# Side-chain swaps in a minibinder against dynein light chain roadblock

A lone tyrosine marks the binding site on dynein light chain roadblock from Pseudocrenilabrinae, where strands rich in valine and isoleucine lie beside a helix. A 65-residue minibinder with three helices was varied against this surface. All structures and outcomes were computed rather than measured, each effect coming from a comparison of predicted interfaces.

Target sequence: MGEEVEAQMKRIEATKGVIGTLVVDPDGVPIRSTLDQSMTLQYAGQLRQLVVLARSAVRDIDPQNDLSALRVRSKSNEIIVVTENNYLVIGIQKLPEPDVSMGMEKKRLLG

Starting binder: SEEEAEEEAKEARKEAQKALKKVEKRAEKKGISVEEAGAEAFEEGELEELFYYLIILLFYFIILH

Predicted structure:
């Protein structure tokens, strides 16, 4: 089972743009991470606070509903949080934009 | 295929919920909080199944868009 978890984490890390994954327990303690400790603590703490607010909003709008996932898109990346009973599984992915950044240019299709 | 990924995600959510119900049952039987029961299950290596399925769900959401 531990090898299966690592295999799935490698599958995620191999996905284009993914720069990190974290697992956070219901107390907000990070229990698995591919990031260094400083970034792990920042993401875990900040995203837990955000999830608490989002869950509250979802439940206040419809008390029979609950938060299951959250996507936060910023200027340079997207953070995906999957939640089940206060466990958080977090992925950070660089945006899949049509990127010619850093002066590199995509080849154009003839047309 | 995306159809295979969607089916895998549905199964993973169901299995993650089953794993969490085991934690809830542990808490009820022992008269402790769900958080304490989860910590005990984690130390005993019983949460690896939960993490496996939650990570599959994360992967599904990553490739969905």
């Amino acid at each position: 089972m531990g090898e299966e978890v690592e295999a799935q984490m490698k599958r995620i890390e191999a996905t284009k743009g993914v720069i990190g994954t974290l697992v956070v327990d219901p107390d907000g303690v990070p229990i698995r991470s591919t990031l260094d400790q400083s970034m792990t603590l920042q993401y875990a703490g900040q995203l837990r606070q955000l999830v608490v607010l989002a869950r509250s909003a979802v439940r206040d709008i419809d008390p029979q509903n609950d938060l299951s996932a959250l996507r936060v898109r910023s200027k340079s990346n997207e953070i995906i949080v999957v939640t089940e009973n206060n466990y958080l599984v977090i992925g950070i992915q660089k945006l899949p934009e049509p990127d010619v950044s850093m002066g590199m240019e995509k080849k154009r299709l003839l047309g | 295929s995306e159809e295979e990924a969607e089916e895998e995600a549905k199964e993973a959510r169901k299995e993650a919920q089953k794993a969490l119900k085991k934690v809830e049952k542990r808490a009820e039987k022992k008269g402790i909080s769900v958080e304490e029961a989860g910590a005990e299950a984690f130390e005993e290596g019983e949460l690896e199944e939960l993490f496996y399925y939650l990570i599959i769900l994360l992967f599904y959401f990553i490739i969905l868009h």

## L20K+E49I

The predicted verdict on L20K+E49I was destabilizing for binding. In the starting binder, L20 on helix 1 lay against target E84, N85 and Y87, and E49 on helix 3 met target M1. The variant could not be placed reliably, so the cause remained unclear, and both swaps were dropped.

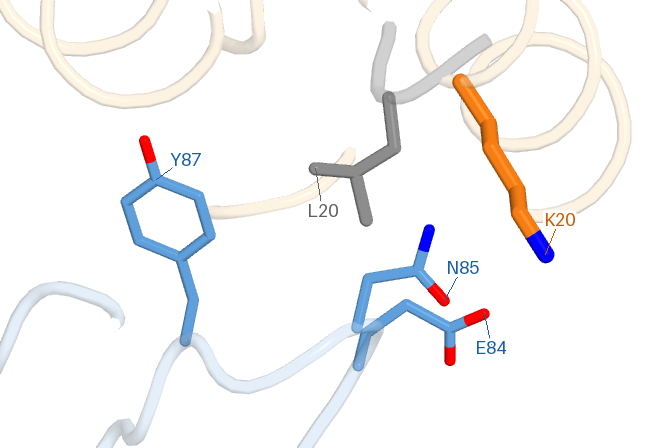
L20K laid onto the earlier pose, with the old side chain gray, the new one orange and target E84, N85 and Y87 blue. Throughout, dashed lines are the polar contacts of just the one model drawn; the discussion ignores those that don't recur across predictions.

## F59A

With F59A, the binder was predicted to hold the target about as tightly as before. On helix 3, F59 had covered target R11 and I12, whereas alanine met V82 and V89 in a different pose. The rearrangement may have offset the missing ring. The starting design was retained.

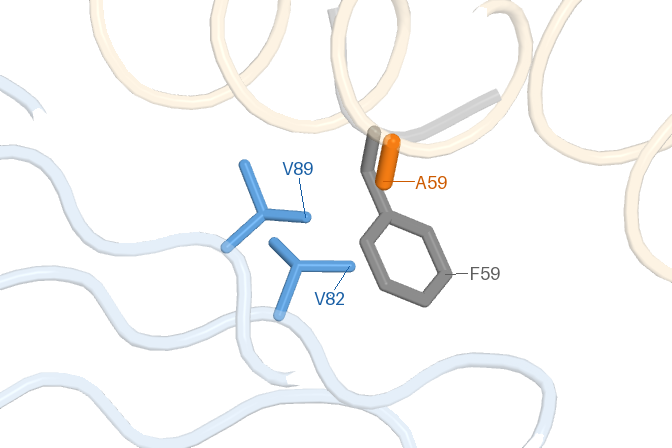
F59A near target V82 and V89, with the old binder laid onto the new pose.

## I55F

Applied to the starting binder, I55F was predicted to benefit binding. The helix 3 isoleucine had touched target Q8 and M9. Phenylalanine reached V5, M9 and I12 on the target's helix and V23 and V89 on its strands, probably filling the hydrophobic space between them better. This became the best design so far.

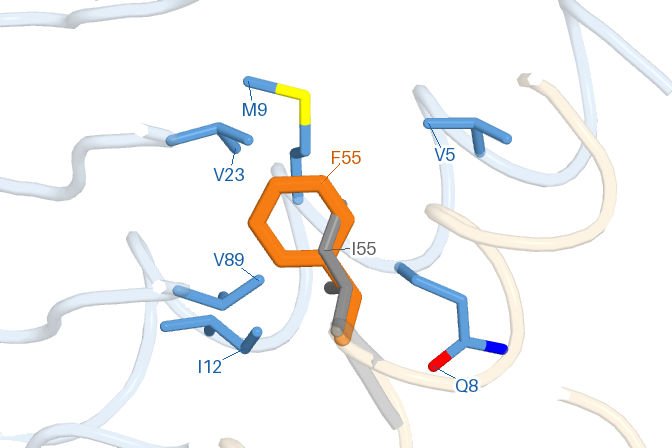
I55F among target V5, Q8, M9, I12, V23 and V89.

## A16F

A16F was computed to be roughly neutral for binding. Alanine on helix 1 had lacked a steady partner, while the ring lay against target E84, N85 and Y87. Binder R13, however, lost hydrogen bonds to the backbone of target S68 and T83, perhaps cancelling the gain. The swap was not kept.

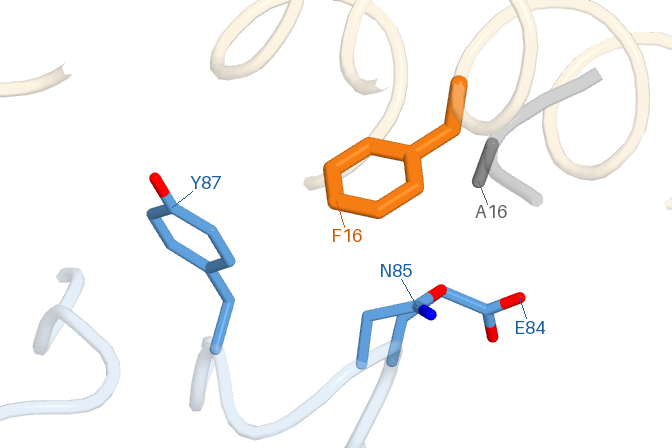
A16F beside target E84, N85 and Y87.

## L20F+F55L+F61Y+H65N

With L20F+F55L+F61Y+H65N, predicted binding tightened, making this the best design so far. Binder F20 retained target N85 and Y87 but not E84, and L55 gave up target V5 and V23 while gaining Q8. On helix 3, Y61 kept the backbone hydrogen bond to target R71 and added packing against it. Terminal N65 preserved hydrogen bonds to target E78 and Q93 and added one to R73. No swap could be credited alone.

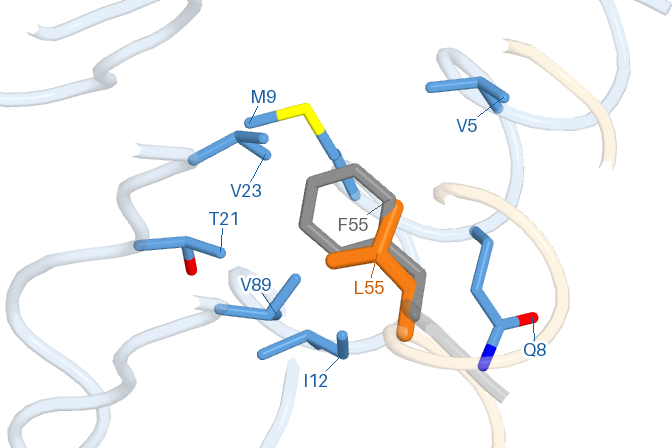
F55L among target V5, Q8, M9, I12, V23 and V89.

## L47D

L47D was predicted to be highly detrimental to binding and was discarded. Both side chains at this helix 3 position touched target Y87, but a carboxylate probably paid heavily for shedding water beside the ring. The salt bridge between binder E48 and target R32 also disappeared.

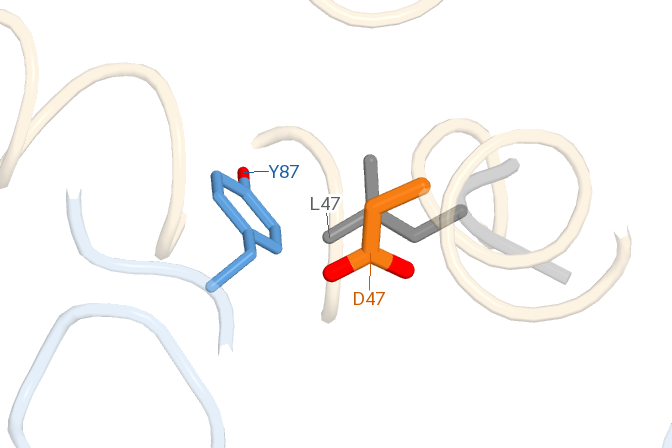
L47D beside target Y87.

## L50F+L55F+I56P+L64I

The computed effect of L50F+L55F+I56P+L64I was destabilizing for binding, and the variant was dropped. Binder positions 50 and 64 kept their partners, F55 added target V5 and V23, and P56 rested on target Q8. These contacts did little to explain the decline. Proline, lacking a backbone amide hydrogen, may have disturbed helix 3, where Y52 lost target M1.

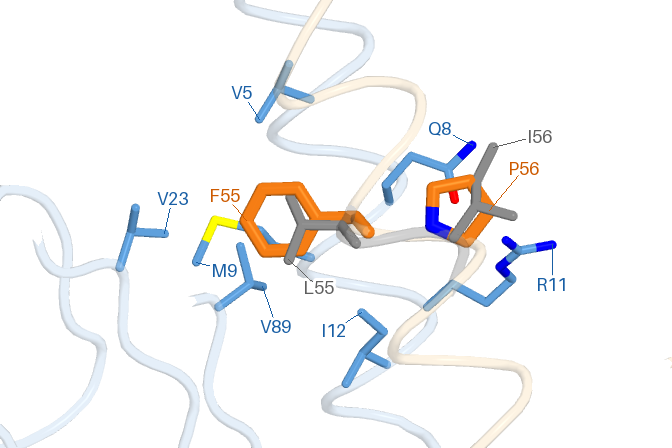
L55F and I56P near target V5, Q8, M9, I12, V23 and V89.

## Q17E+E49Q+F59S+L64N

With Q17E+E49Q+F59S+L64N, the binder was expected to bind far less tightly. In a changed pose, Q49 traded target M1 for a hydrogen bond to R71, and S59 left target R11 and I12 for V89. Binder positions 17 and 64 lost their faint contacts. Since F59A had been tolerated, removal of that ring seemed an incomplete explanation. None of the swaps was kept.

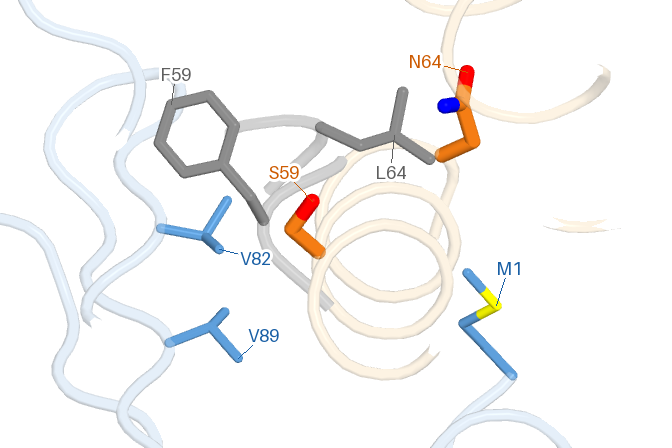
F59S and L64N with target M1, V82 and V89, the old binder laid onto the new pose.

## I56L+Y61E

Applied to the best design so far, I56L+Y61E was predicted to harm binding severely and was rejected. Binder Y61 had lain across target A69, R71, I80 and V82, but glutamate found no lasting partner, plausibly because charge suited this largely nonpolar patch poorly. The pose shifted, taking binder position 56 from the edge of target Q8 to V82.

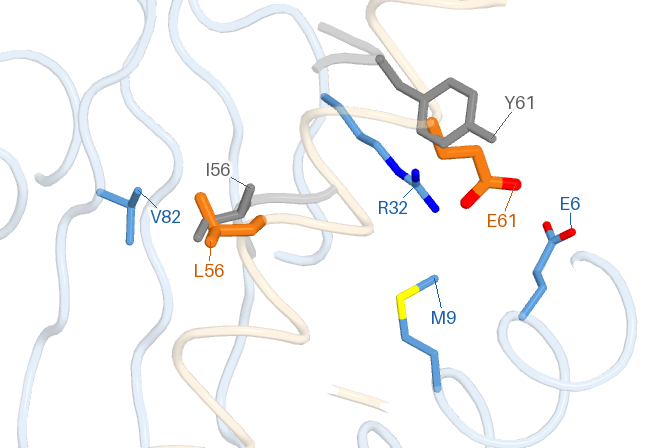
Y61E and I56L with target E6, M9, R32 and V82, the old binder laid onto the new pose.

## R13K+Q17E+F20L+E49Q

The modelled verdict on R13K+Q17E+F20L+E49Q was destabilizing for binding. On helix 1, R13 had formed a salt bridge with target E84 and hydrogen bonds to the backbone of S68 and T83. Lysine kept the charge but none of these links. Binder E17 lost its slight touch on target E84, L20 lost target Y87, and Q49 stayed on target M1. A looser helix 1 was a plausible cause, and the variant was set aside.

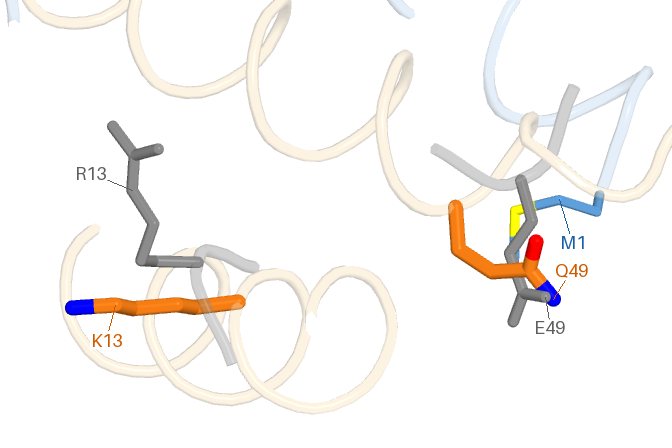
R13K and E49Q with target M1, the old binder laid onto the new pose.

## F42Y+Y61P

With F42Y+Y61P, predicted binding was far weaker, and the pair was dropped. F42 on helix 2 had touched target I31, and binder Y61 had covered the patch around target I80, but no dependable pose emerged for the variant. Proline may have both removed that packing and distorted helix 3, although its effect was not isolated.

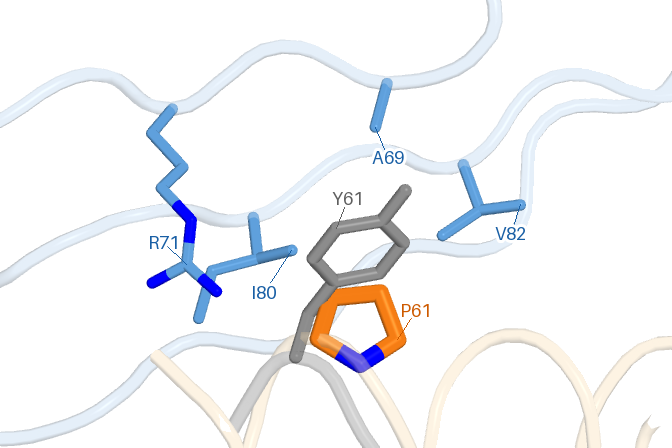
Y61P with target A69, R71, I80 and V82.

## R13F+F20L+E49V+Y52F

R13F+F20L+E49V+Y52F was predicted to be strongly detrimental to binding and was not adopted. The swaps removed the charge paired with target E84, shrank the side chain against target Y87, and altered two neighbours of target M1. The variant's placement was too uncertain to show which mattered.

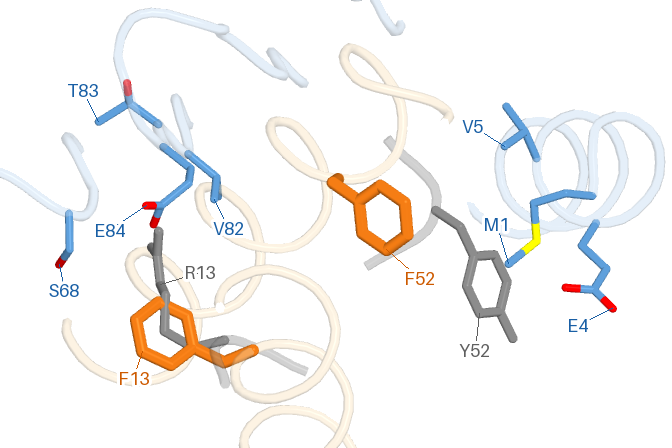
R13F and Y52F laid onto the earlier pose, near target M1, E4, V5, S68, T83 and E84.

## I56S+L57M+L58W+N65Y

I56S+L57M+L58W+N65Y was computed to destabilize binding greatly and was discarded. Binder S56 hydrogen-bonded to target Q8, M57 stayed on target V82, and W58 reached target V18 and bonded to the backbone of I80. However, Y65 lost the hydrogen bonds to target R73, E78 and Q93, and binder R13 lost those to the target backbone. These losses, or crowding by tryptophan, may have outweighed the additions.

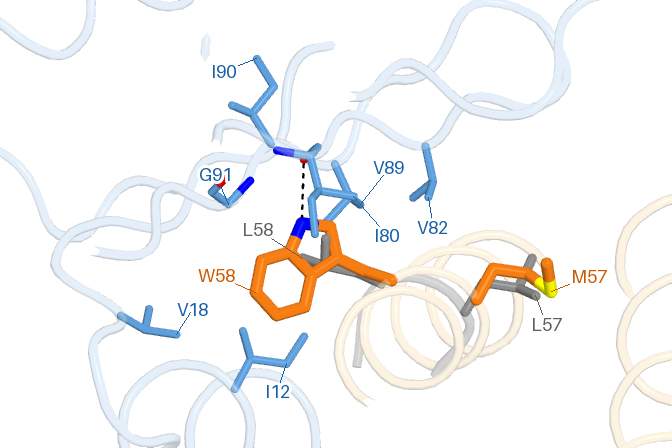
L58W and L57M among target I12, V18, I80, V82, V89, I90 and G91.

## R13N+E48D

With R13N+E48D, the binder was modelled as binding far less tightly, and no trustworthy pose was found. Binder R13 and E48 had formed salt bridges with target E84 and R32, respectively. Asparagine lacks the charge, and both replacements may have been too short to reach. Neither was kept.

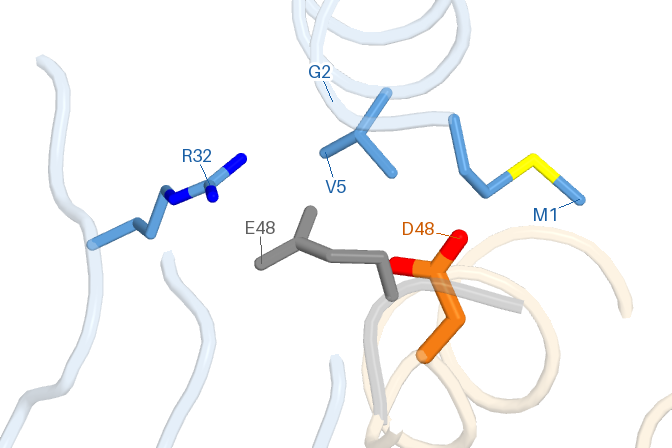
E48D laid onto the earlier pose, near target M1, G2, V5 and R32.

## E24D+L58K

E24D+L58K was predicted to be very damaging to binding and was rejected. Binder E24 had only grazed target N85, whereas L58 on helix 3 nestled among target I12, I80, V82, V89, I90 and G91. Burying a charge there seemed the likelier problem, though no reliable pose was available to confirm it.

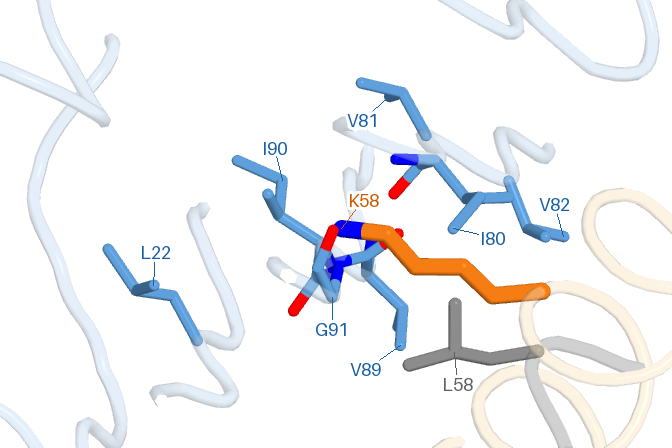
L58K laid onto the earlier pose, near target I80, V82, V89, I90 and G91.

## A16F+L55F

The predicted verdict on A16F+L55F was stabilizing for binding, and both swaps were kept. Where alanine had just brushed target E84, F16 lay against E84 and N85. F55 exchanged target Q8 for V5, V23 and R32. Binder Q17 gained hydrogen bonds to target E84 and N85, and binder E8 a salt bridge to target R11, while R13 lost its bonds to the target backbone. Fuller packing probably helped, but neither swap was tested alone in this background.

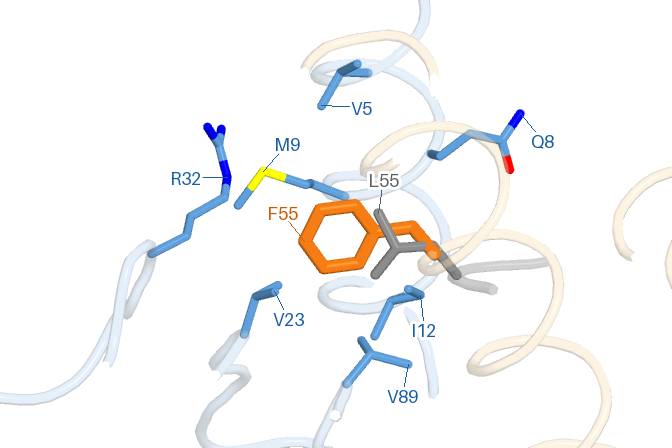
L55F among target V5, Q8, M9, I12, V23, R32 and V89.

## What the target wants from a binder

The overall best design carried A16F+L20F+I55F+F61Y+H65N. Its interface was modelled confidently, and its predicted binding was far better than at the start.

Final binder: SEEEAEEEAKEARKEFQKAFKKVEKRAEKKGISVEEAGAEAFEEGELEELFYYLFILLFYYIILN

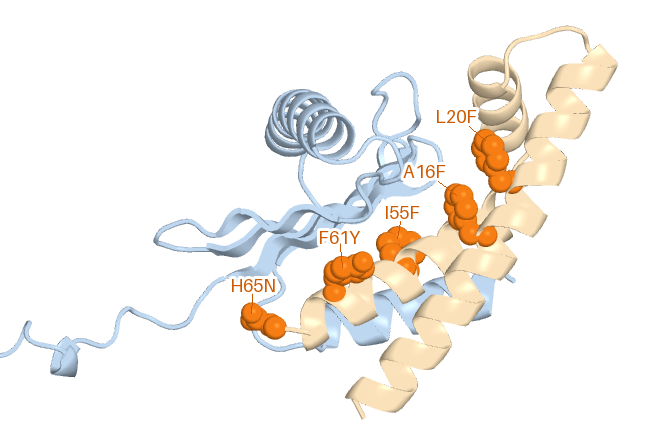
The final complex, with the target pale blue, the binder pale orange and side chains that differ from the start as orange spheres.

The predictions favored a hydrophobic face on helix 3, with F51, F55, L58 and an aromatic residue at 61 covering the target's nonpolar helix and strand surfaces. Phenylalanine in place of isoleucine at 55 was the only gain shown by a single swap. On helix 1, they favored R13 opposite target E84 and rings at 16 and 20 near target N85, although those rings, like N65, improved the design only in combination. Binder position 59 tolerated alanine, with a changed pose.

The predictions disfavored aspartate at binder position 47. Combined swaps also argued, less directly, against charge at 58 or 61, tryptophan at 58, proline in helix 3, and replacing R13 or shortening E48.